Student: The target is a deacetylase PdaC domain-containing protein from Bacillaceae.

Target sequence: MRKFIYYFFIIIMTSSINMATFKNVNAGTKDEIQVNSLARHIKITEQKLNNAPIKYPQISGALNQAAQQKINNLLKQGAELANNNRLKLLEDEKEAKAKWDSSQGPWRPYEYVFTYKVLYNNLDKLSVIYNEYSYTGGAHGMTIGTTFNFDVKKGEVVPLSNLINGNTKPVQEYAYQQLQKKYKGYVLIKSPNEIDLTDKNRLWAFDHAGIKLIFKEYEVAAYAAGMPEVFIPIQVYQ

Starting minibinder: MAISEEERERLIEALGEAALRAYRAGRYGKLGDERDVDEEVKAALRRILKEKFPDSPALSDPELFDREIEPLMAIV

Backbone model:
């Protein structure tokens, strides 16, 4: 005789209350639940701009093709803006070299390098960073970062403020402590309130169980620390 | 002549402050000729040394200043 165990799920739909009282009857094994929770990567392919040494990412296989196109357009536009910066650097080098006094030493050629990295790709969340390195004759080069953080289902940019939802001080305090641990001896800022979480150009990424804050060169630490990164657990800003 | 570890730490602190001032003034993050920024940072460094460490030998010895600061400019 088979014993049937019935789980009854009562869905009470009101204008202000969503039912959260039913159990997932498909949670029969841990392996099935774990696979489902891990299985939402978007496919990344690499493209190259015509007549430029700039390679950038594109996505494919999204369920919403309009959302995919929005994301791909933003990623390409970012690469095109970077190429405009590269071309400007080449123009500036021509002008600077024409004025160069050889008694100051040999000309040191300008350099430009564009790279990207996929920082997070899971659960219909995508984070990408573009890095533009330039050298223009000083003691060292500089890197300018740009981060993209997308909701892949909607094809929308996610602002950091949606995640931290007014919990600015706890995030600043946690980040400051982590900077002091991770980059001991290089930190230039003296208090947590010098960490600007409201800048529209704030570098950040999705991460597992939280977010990653990324800092521009010199923003919080000396050049040798590069672009510092700290992980902020979700519990800090929930 | 090597400077003391204490004087080296003073130079690093002062140079870090000078670089942070330049960053906040919007001098970094431009794709352009950074030699002008380096000279502004060195000028700010001399002012900070005069304020905080007026006995620094880097203020009175141009050869020491150039020798010790150039390597630090690459890392600080």
């Amino acid at each position: 005789m088979r014993k049937f165990i019935y789980y009854f799920f009562i869905i009470i739909m009101t204008s202000s209350i969503n039912m959260a009282t039913f159990k997932n009857v498909n949670a029969g094994t841990k392996d099935e639940i774990q696979v489902n929770s891990l299985a939402r990567h978007i496919k990344i392919t690499e493209q190259k701009l015509n007549n430029a040494p700039i390679k950038y990412p594109q996505i494919s296989g999204a369920l919403n093709q309009a959302a995919q196109q929005k994301i791909n357009n933003l990623l390409k536009q970012g690469a095109e803006l970077a190429n405009n910066n590269r071309l400007k650097l080449l123009e500036d080098e021509k002008e600077a070299k024409a004025k160069w006094d050889s008694s100051q030493g040999p000309w040191r050629p300008y350099e430009y390098v564009f790279t990207y990295k996929v920082l997070y790709n899971n659960l219909d969340k995508l984070s990408v960073i573009y890095n533009e390195y330039s050298y223009t004759g000083g003691a060292h080069g500089m890197t300018i970062g740009t981060t993209f953080n997308f909701d892949v289902k909607k094809g929308e940019v996610v602002p950091l403020s949606n995640l931290i939802n007014g919990n600015t001080k706890p995030v600043q305090e946690y980040a400051y402590q982590q900077l002091q641990k991770k980059y001991k001896g290089y930190v230039l800022i003296k208090s947590p309130n010098e960490i600007d979480l409201t800048d529209k150009n704030r570098l950040w990424a999705f991460d597992h169980a939280g977010i990653k804050l990324i800092f521009k060169e010199y923003e919080v630490a000396a050049y040798a620390a590069g672009m510092p990164e700290v992980f902020i657990p979700i519990q800090v800003y929930q | 002549m090597a400077i003391s570890e204490e004087e080296r730490e003073r130079l690093i602190e002062a140079l870090g402050e000078a670089a942070l001032r330049a960053y906040r003034a919007g001098r970094y993050g431009k794709l352009g000729d950074e030699r002008d920024v380096d000279e502004e940072v060195k000028a700010a460094l001399r002012r900070i040394l005069k304020e905080k460490f007026p006995d620094s030998p880097a203020l009175s010895d141009p050869e020491l200043f150039d020798r010790e600061i150039e390597p630090l400019m690459a890392i600080v």

All structures and changes in binding discussed here are computed predictions that no experiment has tested.

The first candidate is L31→V + E34→M. In the binder, loop residue L31 rests against the target's N85, and the backbone of E34, in helix 2, hydrogen-bonds to the target's T136. What happens?

Tutor: The pair is predicted to weaken binding greatly, so the starting design stays. No reliable bound arrangement emerges, which leaves no new contacts to examine, and either substitution could be responsible.

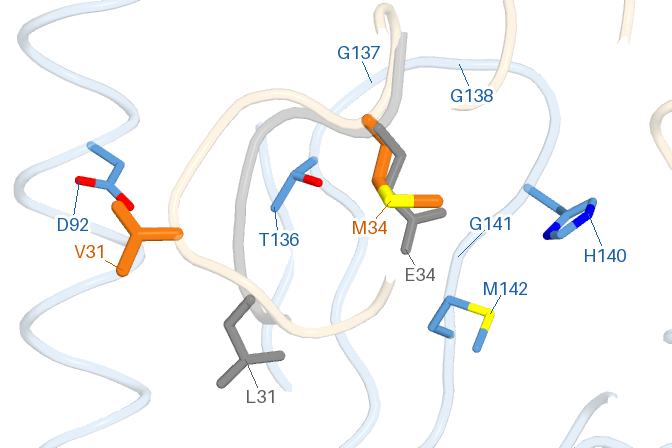
L31→V + E34→M near target residues including D92, T136 and M142, with old side chains in gray, new ones in orange and the target's residues in blue. Here and below, any dashes link polar atoms that lie close in one sampled model; a bond that most other predictions lack is treated as absent in the text.

Student: What about A19→N? This alanine in helix 1 touches the target's Y218.

Tutor: It is predicted to strengthen binding by a wide margin and becomes the best design so far. Asparagine still lies against Y218, where its amide may offer a polar partner that alanine cannot. Elsewhere, the binder's Y23 reaches target K216, L31 reaches target Y112, and E34 gains a hydrogen bond to the backbone of target T136, although V76 loses its backbone bond to Y218. Some of the benefit may therefore come from the whole interface settling differently.

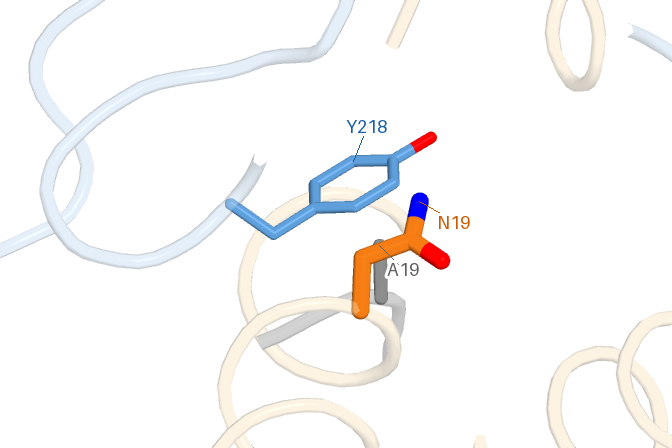
A19→N beside the target's Y218.

Student: With N19 in place, how does Y28→F fare? The loop tyrosine sits against the target's M142 and Y218.

Tutor: This substitution is predicted to weaken binding sharply and is dropped. Phenylalanine touches the same residues, so the contacts do not explain the loss. Since only the hydroxyl is removed, that group presumably matters.

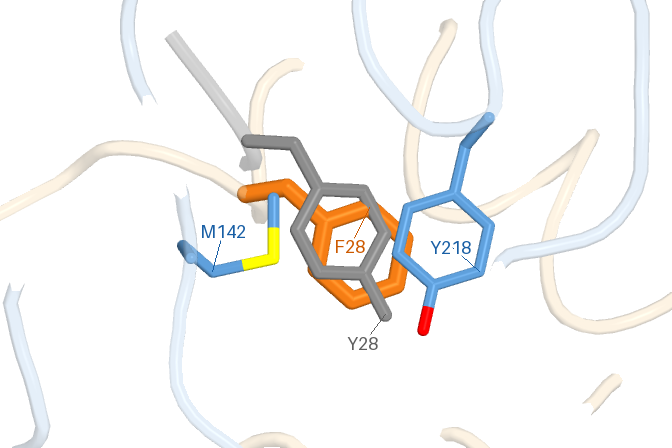
Y28→F with the target's M142 and Y218.

Student: Next is L20→K + E34→T. L20, in helix 1, touches the target's L188. E34 now lies against target Y135, T136, G141 and M142, and hydrogen-bonds with T136 and G138.

Tutor: Together they are predicted to weaken binding substantially, and neither is kept. K20 stays against L188, bonds to its backbone and forms a salt bridge with target E194. T34, however, retains only its backbone bond to T136. A short, branched threonine may cover this surface poorly, though a cost from the lysine cannot be excluded.

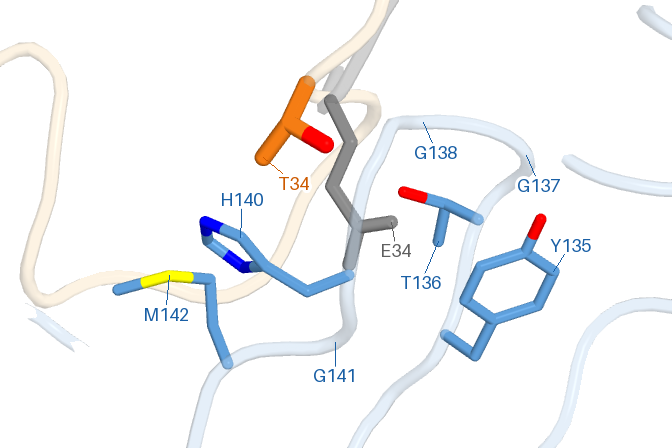
E34→T beside target residues including Y135, T136, G138 and M142.

Student: And G29→M? That loop glycine only grazes the target's I144.

Tutor: Methionine is predicted to weaken binding severely, so glycine stays. The candidate cannot be placed on the target with any certainty. Perhaps the loop needs a backbone shape that glycine adopts easily, or there is no room for a long side chain.

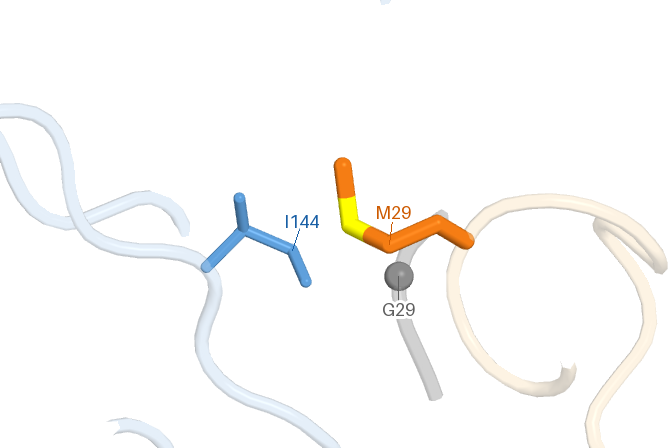
G29→M near the target's I144, overlaid on the earlier design's pose.

Student: What comes of Y28→H + D33→E? Y28 meets the target's M142 and Y218, while D33, in the same loop, brushes target T136.

Tutor: The combination is predicted to weaken binding greatly and is set aside. H28 keeps the tyrosine's neighbors, but E33 finds no lasting partner. The binder also loses L31's contact with target Y112, E34's backbone bond to T136 and R35's contact with target G137. That suggests a displaced loop, which either substitution might cause.

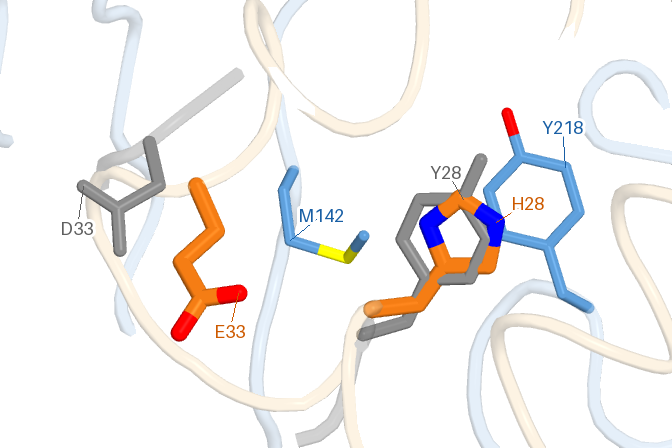
Y28→H + D33→E, shown with the target's M142 and Y218.

Student: How about E34→L alone? The glutamate has those hydrogen bonds to the target's T136 and G138, along with packing that includes G141 and M142.

Tutor: Leucine is predicted to strengthen binding, and it joins N19 in the best design so far. The side-chain hydrogen bonds go, but L34 bonds backbone to backbone with T136 and rests against M142. A likely reason is that burying a charged group means stripping away water, a cost that hydrogen bonds do not always repay. Leucine covers the surface without that penalty. Methionine is nonpolar too, but its own effect here is obscured by the accompanying L31→V.

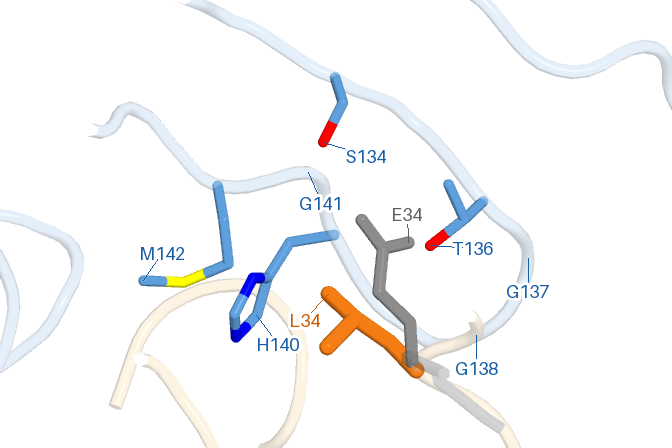
E34→L among target residues including T136, G138, G141 and M142.

Student: What does R8→Q do? This arginine in helix 1 contacts the target's I5.

Tutor: It is predicted to leave binding essentially unchanged, and R8 is retained. Glutamine makes only glancing contact with target R2, so the arginine's contact with I5 probably contributes little.

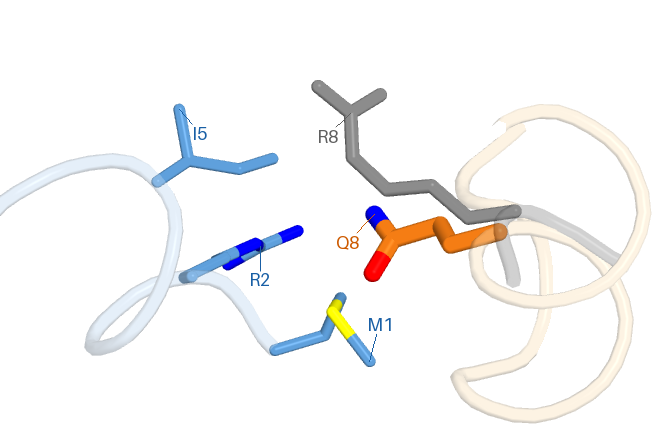
R8→Q near the target's M1, R2 and I5.

Student: Then N19→E? In the best design so far, N19 both touches the target's Y218 and hydrogen-bonds to it.

Tutor: Glutamate is predicted to weaken binding, so asparagine remains. E19 makes the same kinds of contact with Y218, leaving no obvious lost interaction to blame. Its charge or extra length may suit the spot less well than a compact, neutral amide.

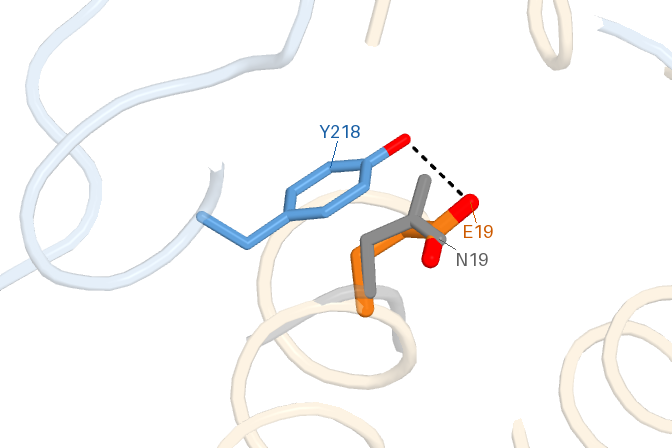
N19→E next to the target's Y218.

Student: Another candidate is N19→A + L72→T. N19 has that bond to the target's Y218, and L72, in helix 3, has no consistent contact with the target.

Tutor: These substitutions are predicted to weaken binding considerably and are not carried forward. No dependable model of the complex results. The loss agrees with the earlier advantage of asparagine over alanine, but threonine could also disturb the binder's own helix.

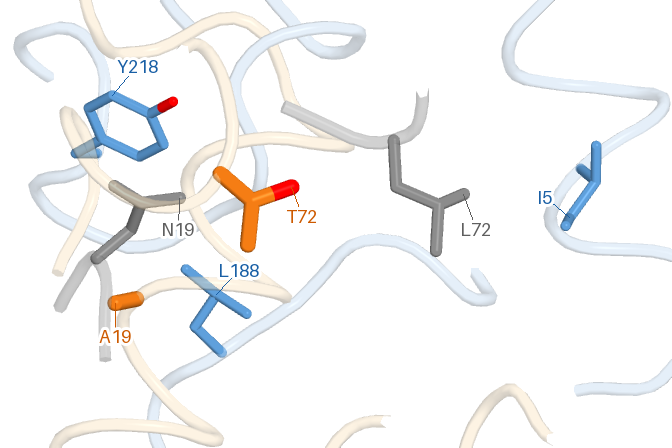
N19→A + L72→T superimposed on the earlier design's pose, with the target's I5, L188 and Y218.

Student: What about K30→R + L31→F in the loop? K30 just skims the target's I144, and L31 lies against target N85, Y112 and I144.

Tutor: This pair is predicted to strengthen binding, and both enter the best design so far. R30 rests against N85 and I144 and forms a salt bridge with target E132. F31 meets N85 and K88 on a target helix, giving up Y112 and I144. Arginine's reach plausibly brings its charge to the glutamate while the aromatic ring covers the helix surface, but their contributions cannot be separated.

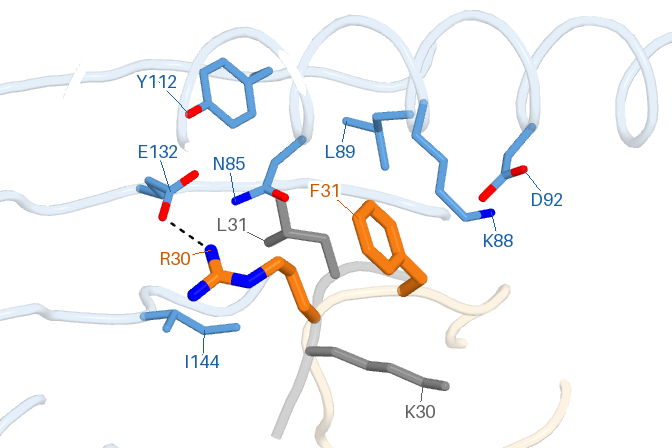
K30→R + L31→F with target residues including N85, K88, E132 and I144.

Student: From there, how does Y23→E + D38→V fare? Y23, in helix 1, lies across the target's K216, Y218 and E219. D38, in helix 2, hydrogen-bonds to the backbone of target A139.

Tutor: The candidate is predicted to weaken binding greatly and is discarded. Its placement on the target is uncertain, so any reason is tentative. Glutamate would replace a broad ring with a negative charge near E219, and valine's side chain cannot form the bond to A139. Either could be costly.

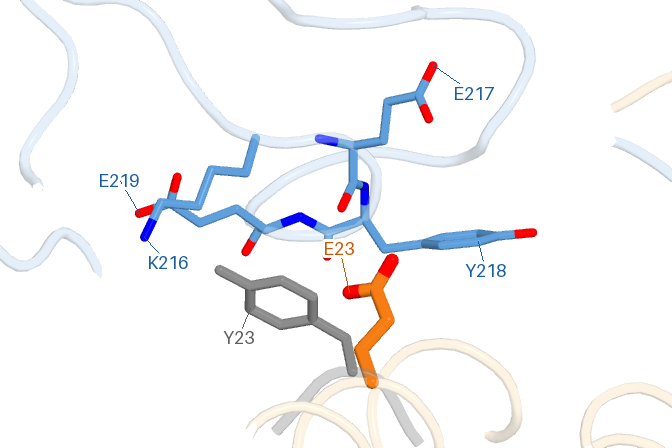
Y23→E laid onto the earlier design's pose, beside the target's K216, E217, Y218 and E219.

Student: And D33→A? That loop aspartate now hydrogen-bonds to the target's Y110.

Tutor: Trimming it to alanine is predicted to weaken binding sharply, so D33 stays. A33 has no persistent contact with the target, and its binder neighbors G32 and L34 lose backbone bonds to target T136. The aspartate seems to hold this stretch in position, so its influence extends beyond its own bond.

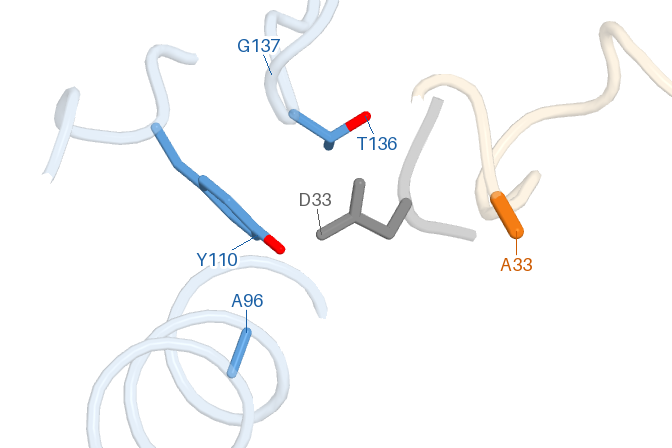
D33→A with the target's A96, Y110, T136 and G137.

Student: What happens with I12→A? This isoleucine in helix 1 makes no regular contact with the target.

Tutor: It is predicted to weaken binding, and isoleucine is kept. Alanine makes no regular contact either, so the interface offers no explanation. The larger side chain may support the binder's own fold.

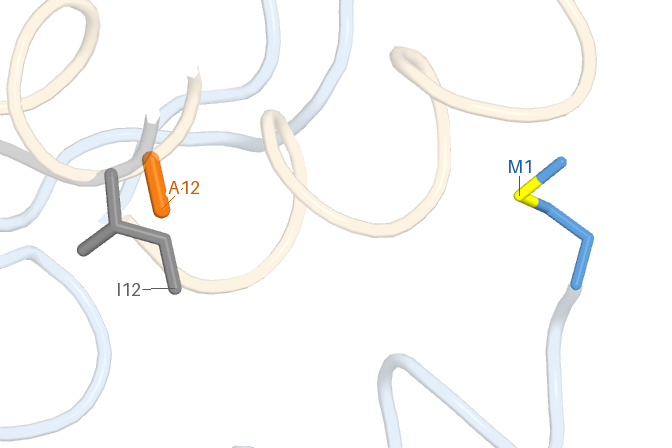
I12→A, shown with the target's M1.

Student: How about N19→L + D33→T? N19 touches and hydrogen-bonds to the target's Y218, and D33 bonds to target Y110.

Tutor: Changing both is predicted to weaken binding severely, and the best design so far stands. There is no trustworthy bound structure to inspect. Leucine cannot reproduce the amide's hydrogen bond, and threonine may not reach Y110 as aspartate does, though the share of each is unknown.

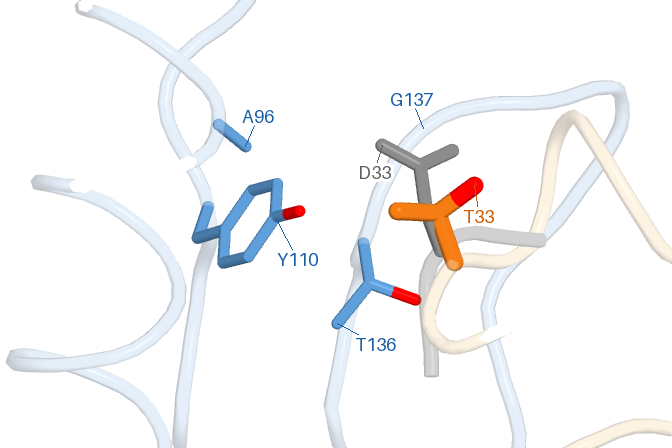
D33→T overlaid on the earlier design's pose, near the target's A96, Y110, T136 and G137.

Student: Which design is best overall?

Tutor: The one carrying A19→N + K30→R + L31→F + E34→L, which together are predicted to strengthen binding greatly over the start.

Its sequence is: MAISEEERERLIEALGEANLRAYRAGRYGRFGDLRDVDEEVKAALRRILKEKFPDSPALSDPELFDREIEPLMAIV

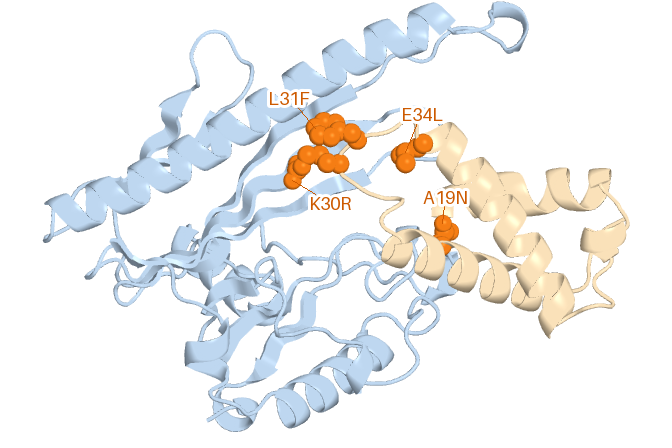
The final complex, with the target in pale blue, the binder in pale orange and the side chains that differ from the start as orange spheres.

Student: So what does this target want from a binder?

Tutor: Around the target's Y218, the predictions favor a neutral amide at binder position 19 and tyrosine, hydroxyl included, at 28. The best design also keeps Y23 there, with L20 against target L188 and R24 paired with target E194, although none of these is varied alone.

Along the binder's loop and into helix 2, they favor glycine at 29, arginine and phenylalanine together at 30 and 31, aspartate at 33 facing target Y110, and leucine over glutamate at 34. This stretch lets the backbones of G32 and L34 bond to target T136. Further along, R35 rests against target W100 and G137, D38 bonds to target A139, and I75 and V76 pair backbone to backbone with target A224 and Y223.

The predictions argue against a negative charge at 19, phenylalanine at 28, a bulky side chain at 29, and alanine at 33 or 12. They also suggest that extra polar contacts are no guarantee of improvement, and that residues which may hold the binder in shape deserve as much care as those touching the target.